Designing a minibinder for Escherichia coli YhdZ

The target is the uncharacterized amino-acid ABC transporter ATP-binding protein YhdZ.

Target sequence: MSQILLQPANAMITLENVNKWYGQFHVLKNINLTVQPGERIVLCGPSGSGKSTTIRCINHLEEHQQGRIVVDGIELNEDIRNIERVRQEVGMVFQHFNLFPHLTVLQNCTLAPIWVRKMPKKEAEDLAVHYLERVRIAEHAHKFPGQISGGQQQRVAIARSLCMKPKIMLFDEPTSALDPEMVKEVLDTMIGLAQSGMTMLCVTHEMGFARTVADRVIFMDRGEIVEQAAPDEFFAHPKSERTRAFLSQVIH

Starting binder sequence: EDKEILKKMRKYFEYMKKKYKKEKGLKSDDFSDDELAEFIYEESGLDWNLYLALKPLAKIILN

Backbone model:
Amino acid sequence: MSQILLQPANAMITLENVNKWYGQFHVLKNINLTVQPGERIVLCGPSGSGKSTTIRCINHLEEHQQGRIVVDGIELNEDIRNIERVRQEVGMVFQHFNLFPHLTVLQNCTLAPIWVRKMPKKEAEDLAVHYLERVRIAEHAHKFPGQISGGQQQRVAIARSLCMKPKIMLFDEPTSALDPEMVKEVLDTMIGLAQSGMTMLCVTHEMGFARTVADRVIFMDRGEIVEQAAPDEFFAHPKSERTRAFLSQVIH
Amino acid sequence: EDKEILKKMRKYFEYMKKKYKKEKGLKSDDFSDDELAEFIYEESGLDWNLYLALKPLAKIILN
């Protein structure tokens, strides 16, 4: 006899009626979003649409004023302990690489495992080498950030975040500061991460990446989620005129 | 090994401390380790786990 298994929604991230202001400017307007474990989401939209602000609220880099955010079953609220618990499970890669310039590639990766997780140095180094190999940069482990390209630095930043074994990875325009020839290196790294089952939210205009790995593409404009769909539907049959206008500028 | 990392991080903290004092118009080190760490976090755009690593290092280096 077939039984219907009633499983509660086990969302990795939930935003419920989230609103945010910068002074009088209403930057996020009633944002509702649910992200499942292992789901890969691309957020796109014009400058000032709120897409980066949205992912920055998830790790509390930006504070929301109304609504509810739950990450890994923990609500982001005034309790500093809840904020810290969420932040430990969320890795973030920014447009700028933000490596410590005076530490080697390897040292950048081992810093948090050693000092936060109290991991023995040898164990932390083995872990770091493992992830640097996964992003194909291990041959440069003893170099400093200034000795490698921006694309290589960004792959190191990804490996560095992975060394803390986050449940969620947030990417805030990770390729927008790169020369075009370096973009593919970073996108291929992110594709590999997505294929390993990582929960990912990516703010990017790289629509080829979205077509390859995203479960959903979300178009934001003027602080709102305008529409969202699986990539095939989103690109073939955009419903909103604002979405069609945006796509005509990005895809061409 | 550990001593080498602490020396490198001390140079980084001293640089960031000077920057923080200039931006806030401060004449002395009359600010907490947490305030400096938060400034570094916001200024550098570091991952949260890296910010957490800065806290124990700041206590060792600045005190």
């Amino acid at each position: 006899m077939s039984q219907i298994l009633l499983q509660p929604a086990n969302a990795m991230i939930t935003l419920e009626n989230v609103n945010k202001w910068y002074g009088q400017f209403h930057v996020l307007k009633n944002i509702n979003l649910t992200v499942q474990p292992g789901e890969r989401i691309v957020l796109c939209g014009p400058s000032g649409s709120g897409k980066s602000t949205t992912i920055r609220c998830i790790n509390h880099l930006e504070e929301h004023q109304q609504g509810r955010i739950v990450v890994d079953g923990i609500e982001l609220n005034e309790d500093i302990r809840n904020i810290e618990r969420v932040r430990q499970e969320v890795g973030m890669v920014f447009q700028h690489f933000n490596l410590f310039p005076h530490l080697t590639v390897l040292q950048n990766c081992t810093l948090a495992p050693i000092w936060v997780r109290k991991m023995p140095k040898k164990e932390a180094e083995d872990l770091a080498v493992h992830y640097l190999e996964r992003v194909r940069i291990a041959e440069h482990a003893h170099k400093f950030p200034g000795q490698i390209s921006g694309g290589q630095q960004q792959r190191v930043a990804i490996a560095r975040s992975l060394c803390m074994k986050p449940k969620i990875m947030l990417f805030d325009e990770p390729t927008s500061a790169l020369d075009p020839e370096m973009v593919k290196e970073v996108l291929d790294t992110m594709i590999g991460l997505a294929q390993s089952g990582m929960t990912m939210l990516c703010v990017t205009h790289e629509m080829g990446f979205a077509r390859t790995v995203a479960d959903r593409v979300i178009f934001m404009d003027r602080g709102e989620i305008v529409e969202q769909a699986a990539p095939d539907e989103f690109f073939a049959h955009p419903k909103s005129e604002r979405t069609r206008a945006f796509l005509s500028q990005v895809i061409h | 090994e550990d001593k080498e990392i602490l020396k490198k991080m001390r140079k980084y903290f001293e640089y960031m401390k000077k920057k923080y004092k200039k931006e806030k118009g401060l004449k002395s080190d009359d600010f907490s380790d947490d305030e400096l760490a938060e400034f570094i976090y916001e200024e550098s755009g570091l991952d949260w786990n890296l910010y957490l690593a800065l806290k124990p290092l700041a206590k060792i280096i600045l005190n």

All structures and binding effects here are computed predictions, not experimental measurements.

The starting binder cannot be placed reliably on the target, so the contacts of its E1 and L50 are unknown. What do the mutations E1Q and L50A do?

Prediction: Binding is essentially unchanged, and the start remains the parent sequence, on which new mutations are made. Q1 finds no lasting partner, while A50, in helix 3, rests against target F100.

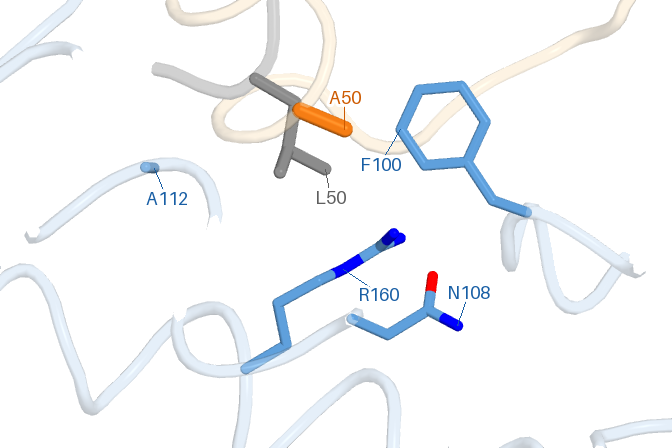
L50A near target F100 and R160, with the old side chain gray, the new one orange and target residues blue. In every panel, a dashed line is a polar contact in that particular model; the description keeps to bonds found in a majority of the models.

Binder E1, M9 in helix 1 and Y41 in helix 2 likewise have no assignable contacts. How does a design with E1D, M9R and Y41F fare?

Prediction: These mutations are expected to diminish binding and are dropped. Placement stays uncertain, so contacts cannot explain why.

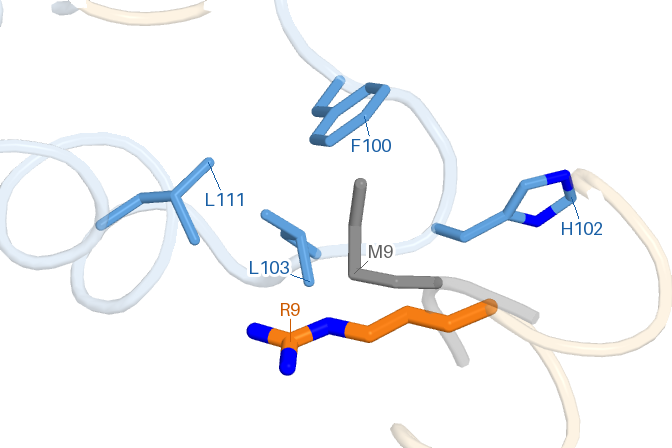
M9R with target F100, H102 and L103.

What if N49A shortens a helix 3 asparagine whose partners are also unknown?

Prediction: Binding stays about level, still without a dependable placement. The parent sequence stands.

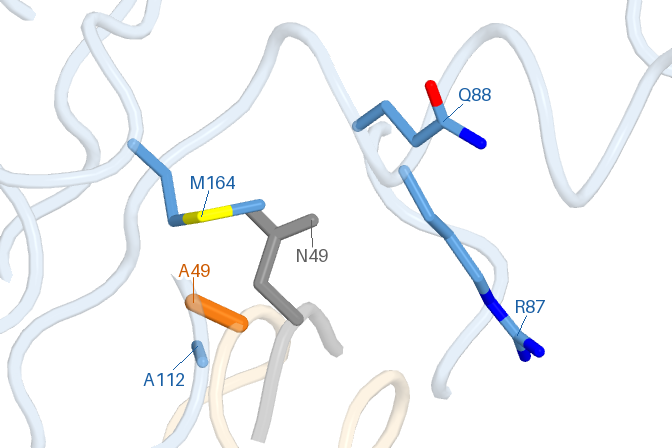
N49A with target R87, Q88 and M164.

On the same unplaced binder, what follows from I5R in helix 1, D47E in the loop before helix 3, and N49K?

Prediction: Together they diminish computed binding and are discarded. No trustworthy complex emerges to suggest a cause.

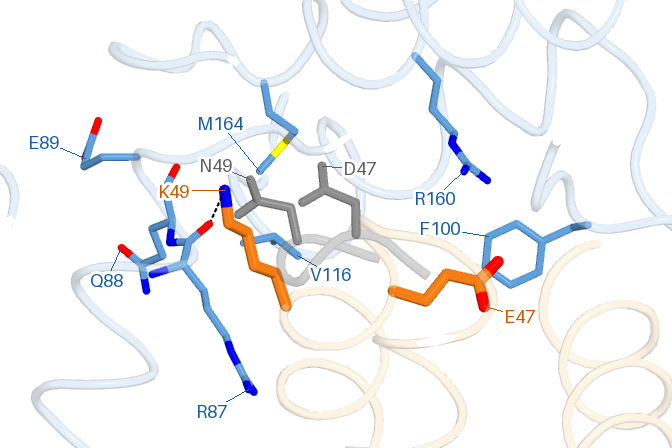
N49K and D47E with target R87, Q88, R160 and M164.

S44N, at the end of helix 2, and D47M also replace residues with undetermined contacts. Does binding shift?

Prediction: No appreciable shift is expected, and neither is kept. N44 lies against target N98 and forms a backbone hydrogen bond with target R160, which M47 only grazes.

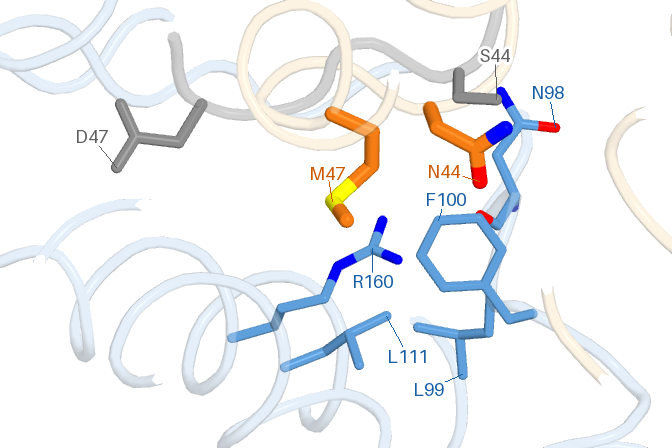
D47M and S44N near target N98 and R160, with the old binder overlaid on the new pose.

W48, in helix 3, has no established partners either. What does W48Y do?

Prediction: This mutation alone is predicted to boost binding and enters the parent sequence. Y48 settles against target E84, R87 and Q88. A smaller ring with a hydroxyl may suit this polar helix surface better than bulky tryptophan.

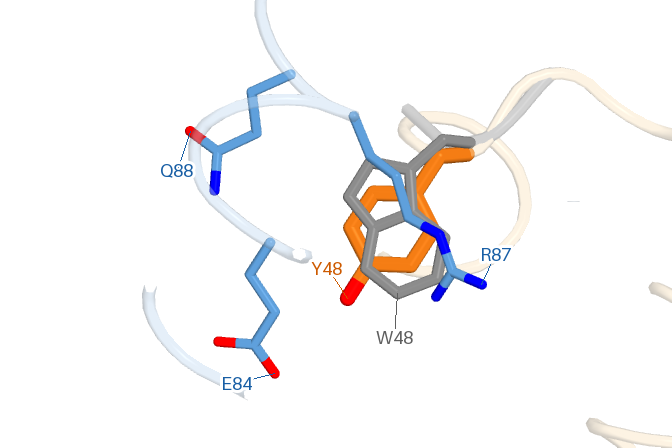
W48Y with target E84, R87 and Q88.

Binder E1 now forms a salt bridge with target K121. What is the effect of E1L?

Prediction: Binding holds roughly steady, and E1 stays. L1 touches target W115, so a nonpolar contact may compensate for the missing charge pair.

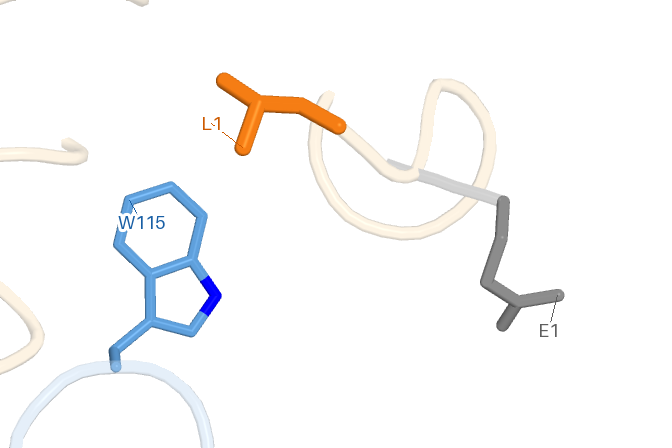
E1L near target W115, with the old binder superimposed on the new pose.

Binder Y15 in helix 1 and E42 in helix 2 lack stable contacts, while loop residue G45 brushes target F94 and N98. What happens with Y15E, E42Y and G45E?

Prediction: The combination is expected to boost binding greatly and becomes the parent sequence. E45 forms a salt bridge with target R56, leans on target F94 and makes a backbone hydrogen bond with target N98. Y42 meets target L61 and hydrogen-bonds to target R87, while E15 just reaches target H102. The charge pair and added packing plausibly both help, but no mutation is isolated.

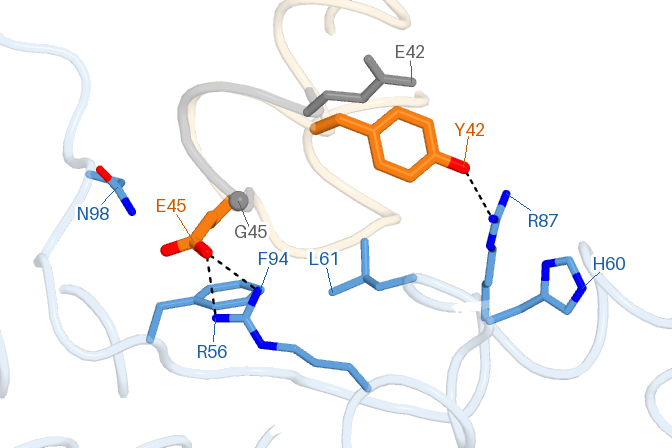
G45E and E42Y with target R56, L61, R87, F94 and N98.

K7 in helix 1 has no regular partner, and P56 in helix 3 touches target W115. How do K7R and P56I affect binding?

Prediction: They boost modelled binding, and both carry forward. R7 remains unengaged, while I56 covers target W115 and V116. Binder E45 loses its backbone hydrogen bond to target N98. Isoleucine may fit this hydrophobic patch better and restores the backbone NH that proline lacks, though R7 could also contribute.

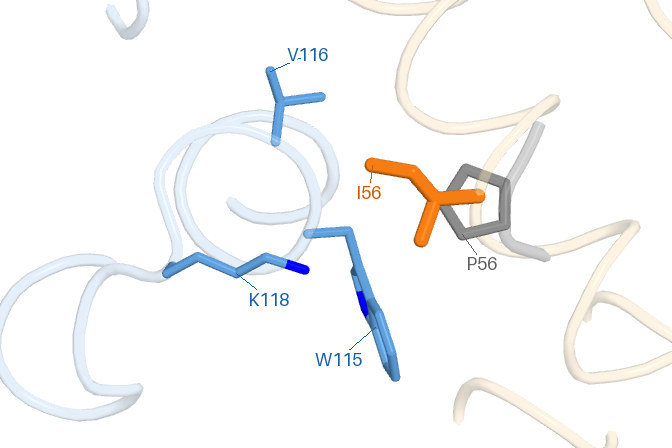
P56I with target W115, V116 and K118.

In this parent sequence E1 has no persistent contact, and S44 makes a backbone hydrogen bond with target N98. What comes of E1D and S44Q?

Prediction: The pair is predicted to boost binding and is retained. D1 skims target K121, and Q44 keeps the same backbone bond. Such similar contacts do not explain the gain.

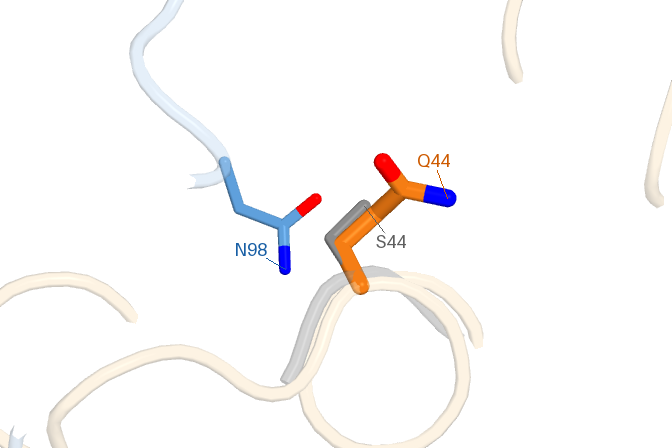
S44Q with target N98.

K8, in helix 1, lies along target H102 and L103 and hydrogen-bonds to target Q107. Binder Y48 rests on target R87 and Q88. What do K8Y and Y48D do?

Prediction: They sharply diminish computed binding and are rejected. Y8 keeps the packing partners but not the hydrogen bond. D48 hydrogen-bonds to target N59 and touches target R87 and V90, leaving Q88. Although binder Y41, Y42 and E45 gain contacts, M9, K11 and Y12 lose theirs with target L103, H102 and P101, respectively. A looser helix 1, loss of the ring at 48, or both may be responsible.

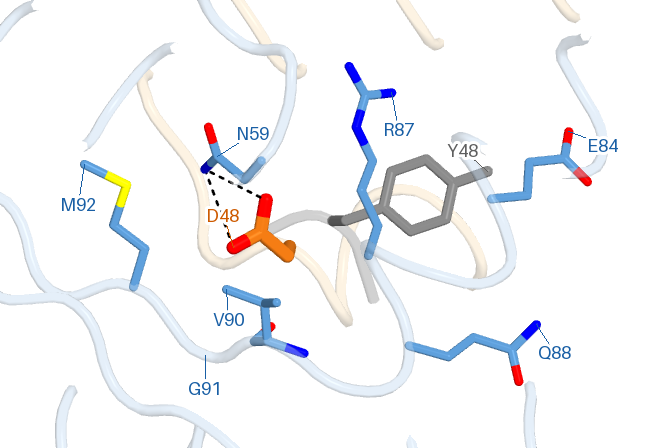
Y48D with target N59, R87, Q88 and V90.

Binder E45 pairs with target R56 and touches target F94, while L57 in helix 3 sits against target L111 and W115. What about E45Y with L57Y?

Prediction: This design is expected to diminish binding severely, so the parent sequence stays. Both rings retain the packing partners, Y57 hydrogen-bonds to target W115, and binder Y41 engages target R87. However, the salt bridge disappears, as do binder L6's contact with target W115 and binder K8's bond to target Q107. These losses probably outweigh the additions.

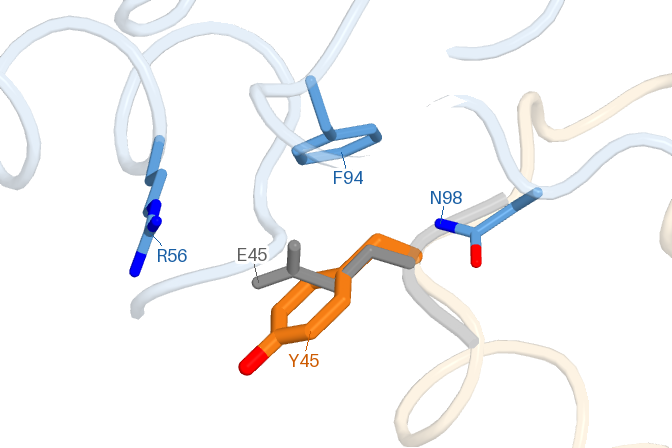
E45Y with target R56, F94 and N98.

Beside the salt-bridging E45, binder loop residue L46 contacts target F100. How does binding respond to E45A and L46K?

Prediction: Modelled binding is greatly diminished, and neither is adopted. A45 merely brushes target N98, K46 turns to target L61 and F94, and binder D47 loses its hydrogen bonds to target S161 and the M92 backbone. Removing an acid and adding a positive charge near target R56 may unsettle the loop, as may losing leucine's hydrophobic contact.

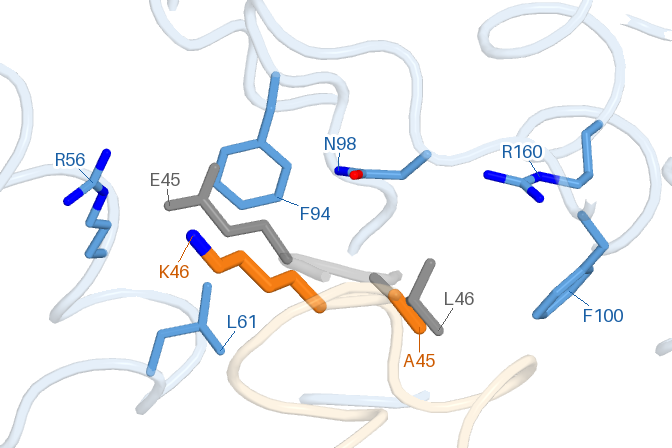
L46K and E45A with target R56, L61, F94, N98 and F100.

Binder Q44 has a backbone hydrogen bond with target N98, and Y48 still meets target R87 and Q88. What results from Q44Y and Y48E?

Prediction: The pair is predicted to diminish binding and is set aside. Y44 preserves the bond and packs against target N98. E48 forms a salt bridge with target R87 and a hydrogen bond with target N59 but leaves Q88. As with aspartate, polar bonds may not replace the ring's packing, although Y44 could share the blame.

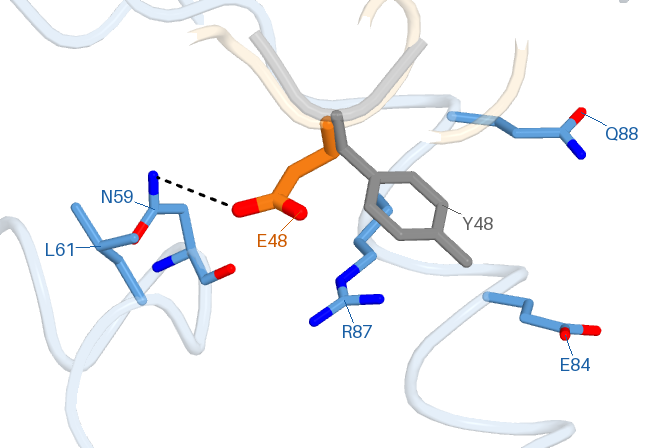
Y48E with target N59, R87 and Q88.

Binder K8 still contacts target H102, L103 and Q107. What does K8R change?

Prediction: Binding is much the same, so K8 remains. R8 preserves the packing and the hydrogen bond to target Q107, and also reaches target F144. Either long, basic side chain seems to serve.

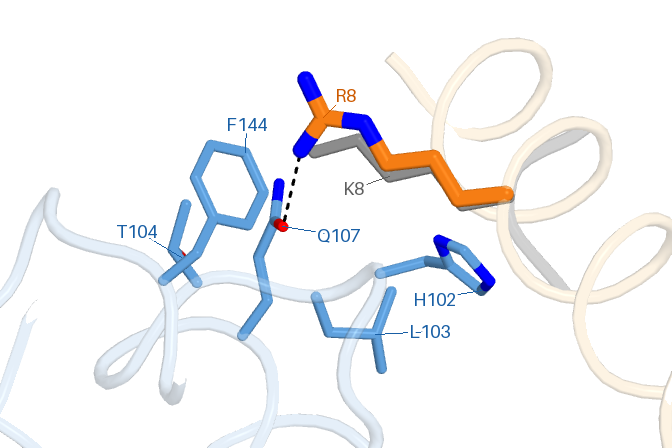
K8R with target H102, L103, Q107 and F144.

The best design carries E1D, K7R, Y15E, E42Y, S44Q, G45E, W48Y and P56I. Together these are predicted to boost binding greatly over the start, with a confidently modelled interface.

Final sequence: DDKEILRKMRKYFEEMKKKYKKEKGLKSDDFSDDELAEFIYYEQELDYNLYLALKILAKIILN

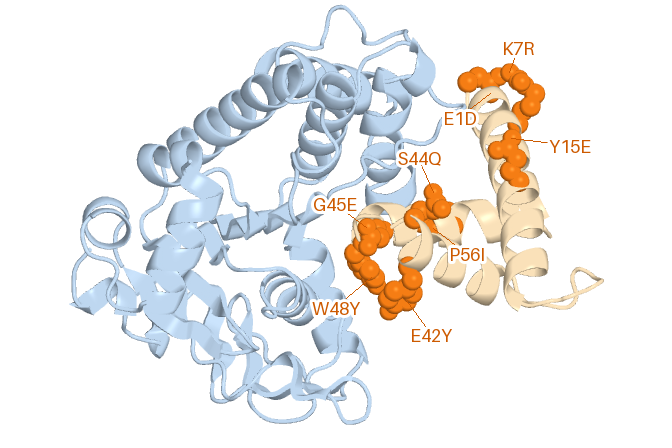
The final complex, with the target pale blue, the binder pale orange and side chains differing from the start as orange spheres.

The predictions favor a binder loop with acids flanking a hydrophobic residue: E45 for target R56, L46 for target F100, and D47 for target S161 and the M92 backbone. Nearby, they favor tyrosine at binder position 48 against target R87 and Q88, the only gain traced to a single mutation, while binder Y41 and Y42 cover target L61. Nonpolar binder residues A53, I56, L57 and I60 suit the target patch of L111, W115 and V116. In helix 1, lysine or arginine at position 8 reaches target Q107, and binder M9, K11, Y12 and E15 line the target loop from F100 to L103.

The predictions disfavor designs that remove the acid at binder position 45, put lysine at 46, put an acid at 48, or put tyrosine at 8 or 57. Each of these cautions comes from paired mutations, so the individual costs remain uncertain.